User: How can a small helical protein grip a site where oily, aromatic side chains lie beside arginines and backbone groups that need polar partners? The target is UPF0127 protein PYRAB11210 from Pyrococcus abyssi.

Target sequence: MGVIINESKSVKWEGKVEIADNFIKRAFGFMLRNPGHALIFILPFETRFNATIHGFFMLKSIDVIFLDSEKTVVDVTTLRPWRIYVPKKAAKYVIEGPVGLRKVLKVEVGDKVEWIT

Starting minibinder: SKEEVIKAIEFHLAQFQAALGAMGGSISKEQLKAIVRRVRESYGEISDEDVDDIVEEAVKQAEAKAEEEKRRQ

Model: It has to cover the oily surface without crowding it, while compensating polar groups for the water they lose. All effects on binding described here, like the structures, are computed predictions rather than laboratory measurements. Each design is compared with the baseline, the best binder so far, and every edited position belongs to the binder.

User: Lys7 in helix 1 only grazes target Phe49. What does lysine 7 to phenylalanine do?

Model: The edit is predicted to be harmless, with no gain, so the baseline stays. The ring settles against target Phe49, but binder Phe11 loses that contact, suggesting a simple exchange.

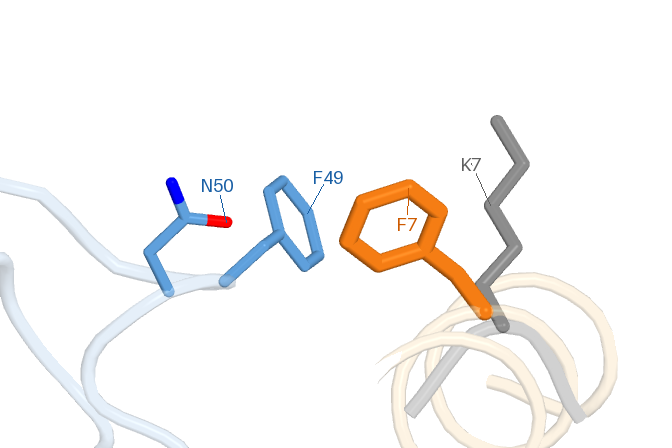
Lysine 7 to phenylalanine beside target Phe49 and Asn50, with the old side chain gray, the new one orange and target residues blue. Each close-up shows one of several predicted models, with close polar atoms joined by dashes; the text counts only contacts that most of the models share.

User: And phenylalanine 11 to tyrosine, where helix 1 rests on target Phe49?

Model: The modelled interface holds steady, and the edit is set aside. Tyrosine meets the same ring, so its hydroxyl apparently adds little.

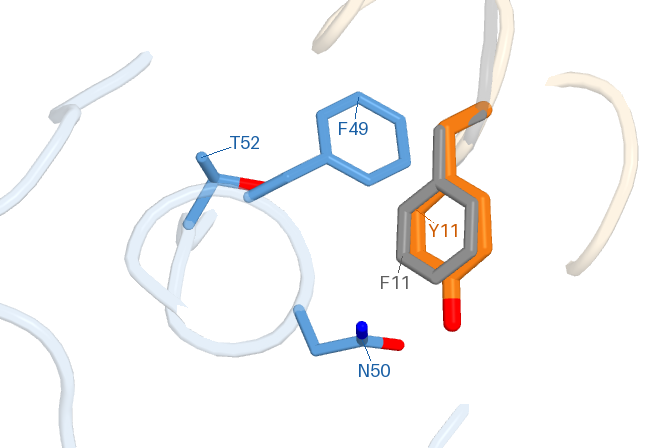
Phenylalanine 11 to tyrosine, with target Phe49, Asn50 and Thr52.

User: Phe16 in helix 1 touches target Phe28, Met31 and Phe57. What about phenylalanine 16 to leucine?

Model: The modelled interface improves, and Leu16 enters the baseline. It keeps target Phe28 and Met31 but gives up Phe57. A smaller hydrophobic group may fit more comfortably, though the contacts alone do not explain the gain.

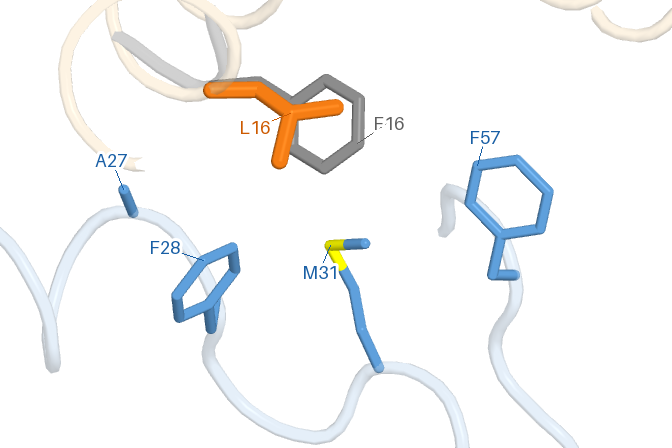
Phenylalanine 16 to leucine among target Ala27, Phe28, Met31 and Phe57.

User: Ser42 in helix 2 lies against target Arg83 and hydrogen-bonds to it. How does serine 42 to alanine fare?

Model: Predicted binding is about the same, so serine stays. Alanine loses the bond but still touches that arginine, which gains a possibly compensating salt bridge with binder Glu41.

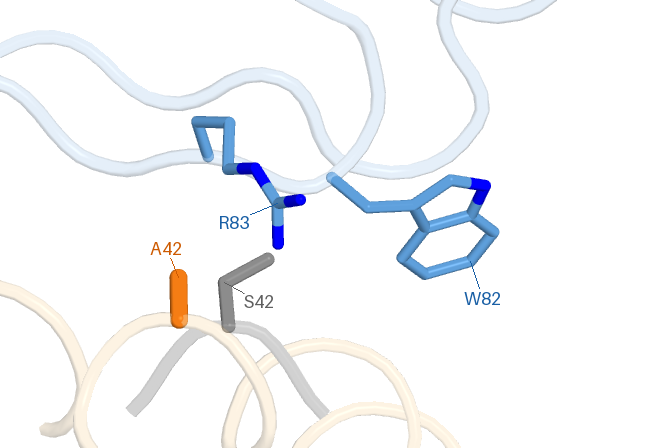
Serine 42 to alanine beside target Trp82 and Arg83.

User: Glu4 in helix 1 forms a salt bridge with target Arg48 and touches Val86. What follows from glutamate 4 to glutamine?

Model: The modelled interaction gets slightly weaker, and glutamate is retained. Glutamine only brushes those residues. It is similar in size but neutral, so the lost charge pairing is the likely cost.

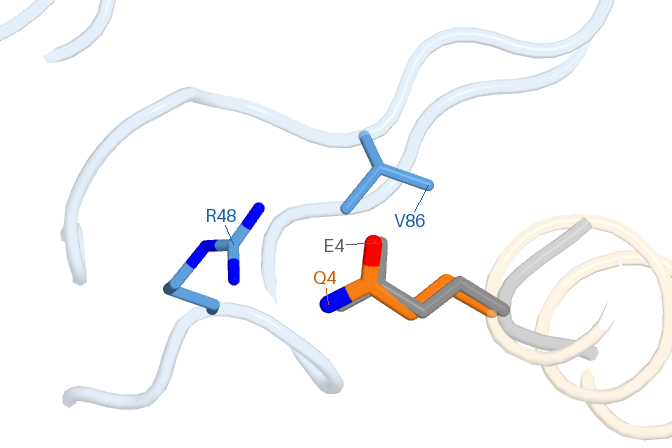
Glutamate 4 to glutamine near target Arg48 and Val86.

User: What about alanine 8 to phenylalanine, where helix 1 sits against target Thr52?

Model: The modelled interface deteriorates sharply, and the edit is rejected. The binder can no longer be placed reliably, so its contacts are unknown. A ring probably cannot fit where a methyl group allows close approach.

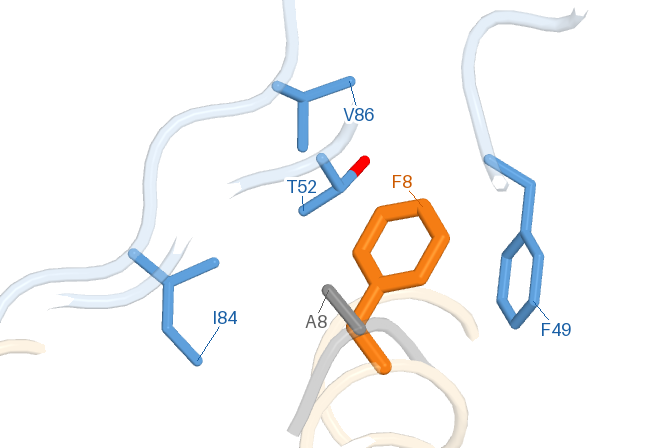
Alanine 8 to phenylalanine, with target Phe49, Thr52, Ile84 and Val86.

User: Val39 in helix 2 contacts target Phe56 and Trp82. What happens with valine 39 to phenylalanine?

Model: This is predicted to be very harmful, so valine remains. The ring also reaches target Arg83 and Ile84, but binder Ser42 and Ile9 lose their packing against them. The added bulk seems to displace its neighbours, so touching more residues need not mean fitting better.

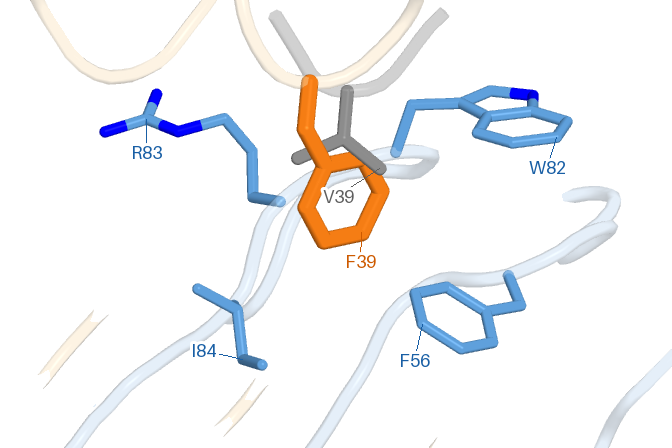
Valine 39 to phenylalanine among target Phe56, Trp82, Arg83 and Ile84.

User: Ile9 in helix 1 leans on target Ile84. And isoleucine 9 to histidine?

Model: The modelled interaction gets weaker, leaving the baseline as it is. Histidine still touches target Ile84, but binder Tyr43 loses its hydrogen bond to that residue's backbone. A polar ring may suit this oily spot poorly and unsettle helix 2.

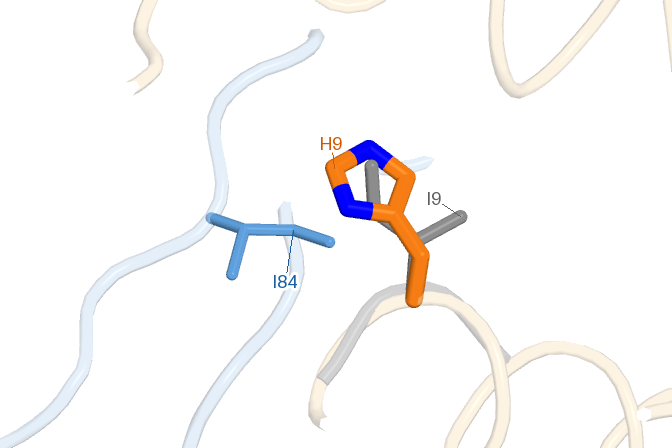
Isoleucine 9 to histidine beside target Ile84.

User: Consider glutamate 4 to glutamine, phenylalanine 11 to valine and tyrosine 43 to tryptophan together. The first two old residues meet target Arg48, Val86 and Phe49, while Tyr43 in helix 2 bonds to the target's Ile84 backbone.

Model: The modelled interface deteriorates greatly, and none is kept. Gln4 trades its salt bridge for contact with target Phe49, while Val11 and Trp43 find no stable partner. The glutamine costs little alone, which suggests the other edits contribute, but their shares cannot be separated.

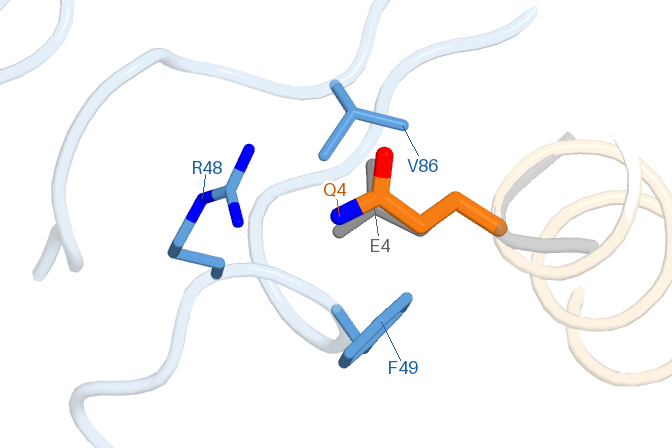
Glutamate 4 to glutamine in the combined design, with target Arg48, Phe49 and Val86.

User: Arg38 in helix 2 lies against target Trp82. Does arginine 38 to lysine matter?

Model: It is predicted to be harmless, without displacing the baseline. Lysine touches the same ring, plausibly because either long side chain can supply that contact.

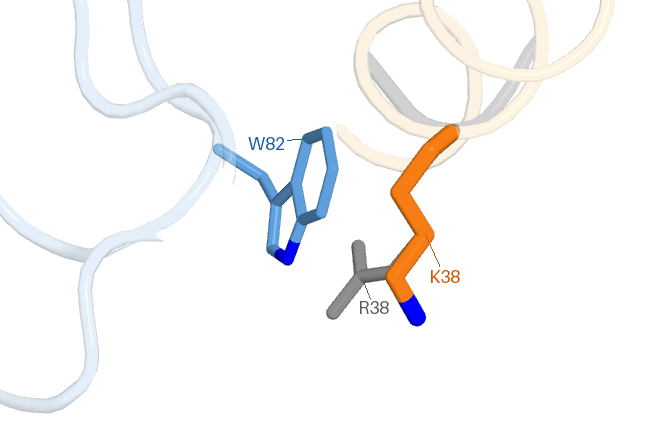
Arginine 38 to lysine beside target Trp82.

User: How about glutamine 15 to alanine, where helix 1 touches target Phe23?

Model: There is little change in the modelled interaction, and glutamine stays. Alanine merely skims target Ala27, and binder Ala18 and Lys65 also lose touch with target Phe23. Those particular contacts appear dispensable.

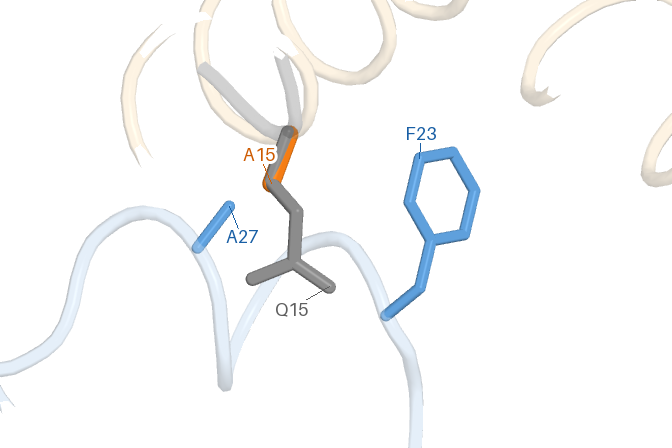
Glutamine 15 to alanine near target Phe23 and Ala27.

User: Ala19 in helix 1 nestles against target Phe23 and Ile24. What does alanine 19 to methionine do?

Model: The edit is predicted to be harmful and is dropped. Methionine extends to target Ala27 and Phe28 as well, but binder Leu16 and Gln15 lose contacts nearby, which suggests crowding.

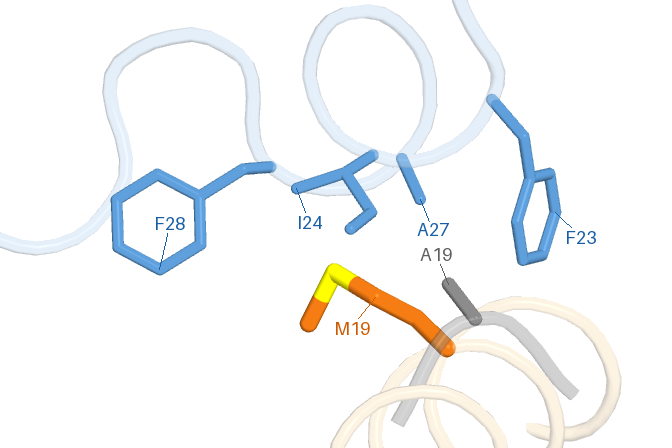
Alanine 19 to methionine among target Phe23, Ile24, Ala27 and Phe28.

User: What if alanine 19 to valine comes with isoleucine 35 to phenylalanine and tyrosine 43 to leucine? On the target, Ala19 meets Phe23 and Ile24, Ile35 of helix 2 meets Phe56 and Phe57, and Tyr43 bonds to Ile84.

Model: The modelled interaction gets far weaker, so the baseline stands. No trustworthy binding arrangement emerges. Two positions grow bulkier and leucine's side chain cannot hydrogen-bond, but no single edit can be blamed.

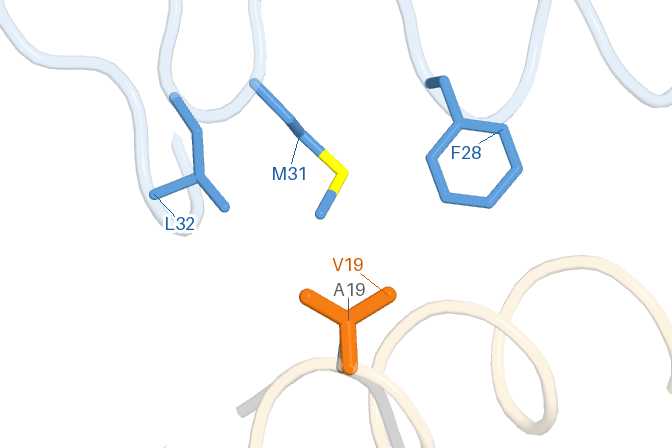
Alanine 19 to valine near target Phe28, Met31 and Leu32, with the old binder laid onto the new pose.

User: Met23 in helix 1 covers target Ile24 and Phe28. And methionine 23 to isoleucine?

Model: The modelled interface is about as good as before, and methionine remains. Isoleucine covers the same pair, so either hydrophobic shape seems adequate, even though binder Tyr43 loses its backbone bond here.

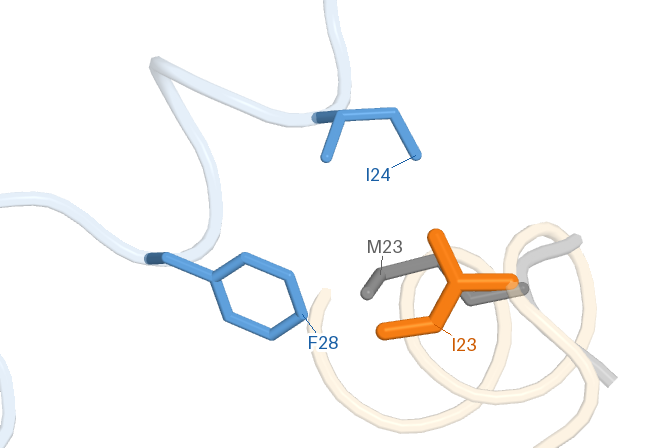
Methionine 23 to isoleucine beside target Ile24 and Phe28.

User: What about isoleucine 35 to valine, against target Phe56 and Phe57?

Model: This trim is predicted to be harmless, though it is not carried forward. Valine reaches both rings, so isoleucine's extra carbon appears unnecessary.

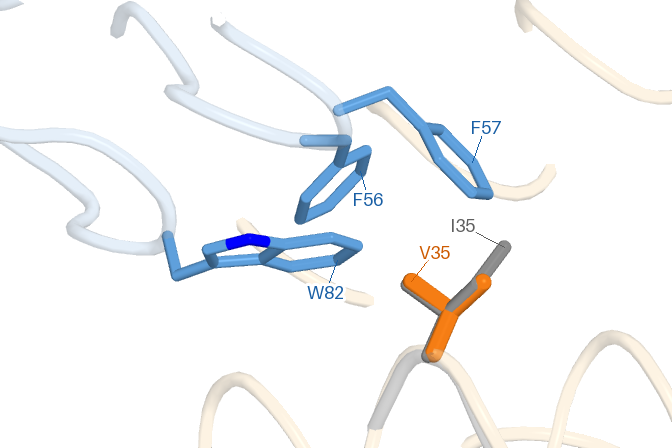
Isoleucine 35 to valine, with target Phe56, Phe57 and Trp82.

User: How do phenylalanine 11 to tyrosine, serine 42 to alanine and tyrosine 43 to glutamine fare together? The old residues engage target Phe49, Arg83 and the Ile84 backbone, respectively.

Model: The modelled interaction gets stronger, and all three join the baseline. Tyr11 keeps target Phe49, while Ala42 touches target Trp82 and uses its own backbone to bond to Arg83. Gln43 preserves the bond to target Ile84 and also packs against it. The first two edits are neutral separately, hinting that the slimmer, flexible glutamine helps, but it is never tested alone.

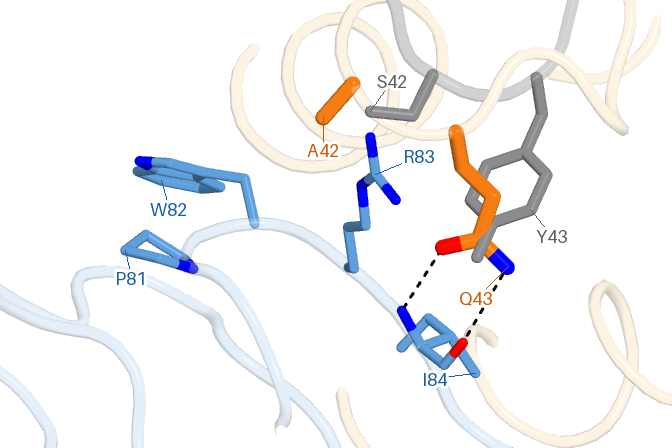
Serine 42 to alanine and tyrosine 43 to glutamine along target Pro81, Trp82, Arg83 and Ile84.

User: Ile27, in the loop after helix 1, has no consistent target contact. What comes of isoleucine 27 to phenylalanine?

Model: The modelled interface improves slightly, and the edit is kept. The ring reaches target Phe57, probably covering hydrophobic surface beyond isoleucine's reach.

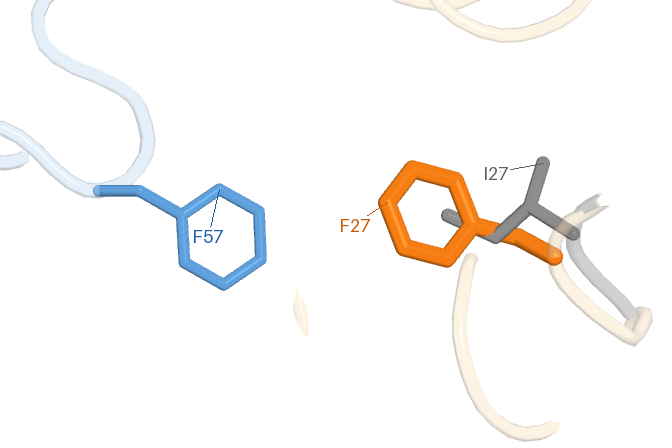
Isoleucine 27 to phenylalanine beside target Phe57.

User: Glu69 in helix 3 rests on target Phe23. And glutamate 69 to methionine?

Model: It is predicted to be slightly helpful and enters the baseline. Methionine touches the same ring, which likely prefers a nonpolar neighbour to a carboxylate.

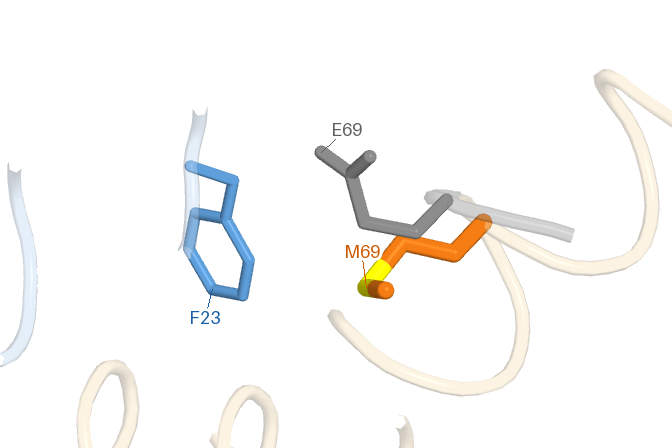
Glutamate 69 to methionine beside target Phe23.

User: Which design ranks highest overall?

Model: The one carrying Tyr11, Leu16, Phe27, Ala42, Gln43 and Met69. Its modelled interaction is far stronger than the starting binder's, and its interface is confidently predicted.

Its sequence: SKEEVIKAIEYHLAQLQAALGAMGGSFSKEQLKAIVRRVREAQGEISDEDVDDIVEEAVKQAEAKAEEMKRRQ

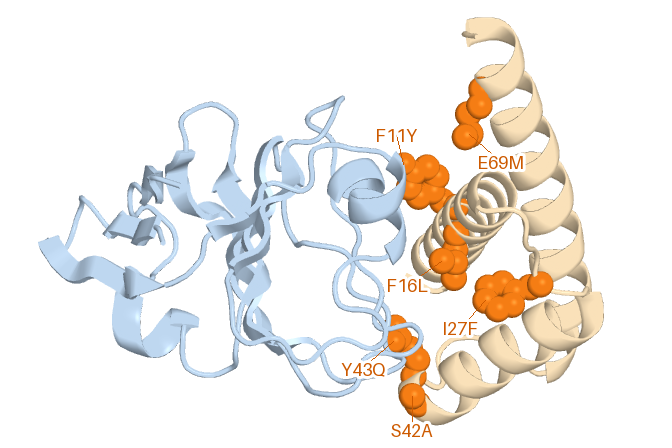
The whole final complex, with the target pale blue, the binder pale orange and side chains that differ from the start as orange spheres.

User: What does this target want from a binder?

Model: The predictions favor well-fitted hydrophobic side chains on helices 1 and 2: binder Ile9 against target Ile84, binder Leu16 and Met23 around target Phe28, and binder Ile35 and Val39 over target Phe56. Around these, they favor aromatic rings at binder positions 11 and 27, facing target Phe49 and Phe57, and a nonpolar residue at 69, facing target Phe23.

The preferred polar residues are an acid at binder position 4, pairing with target Arg48, and glutamine at 43, alongside alanine at 42, bonding to the target's Ile84 backbone. Binder His12 also hydrogen-bonds to target Thr52, although no edit tests its importance.

The predictions argue against histidine at binder position 9 and, above all, against bulk where the fit already seems close. They favor keeping alanine at 8 and 19, and a compact valine at 39.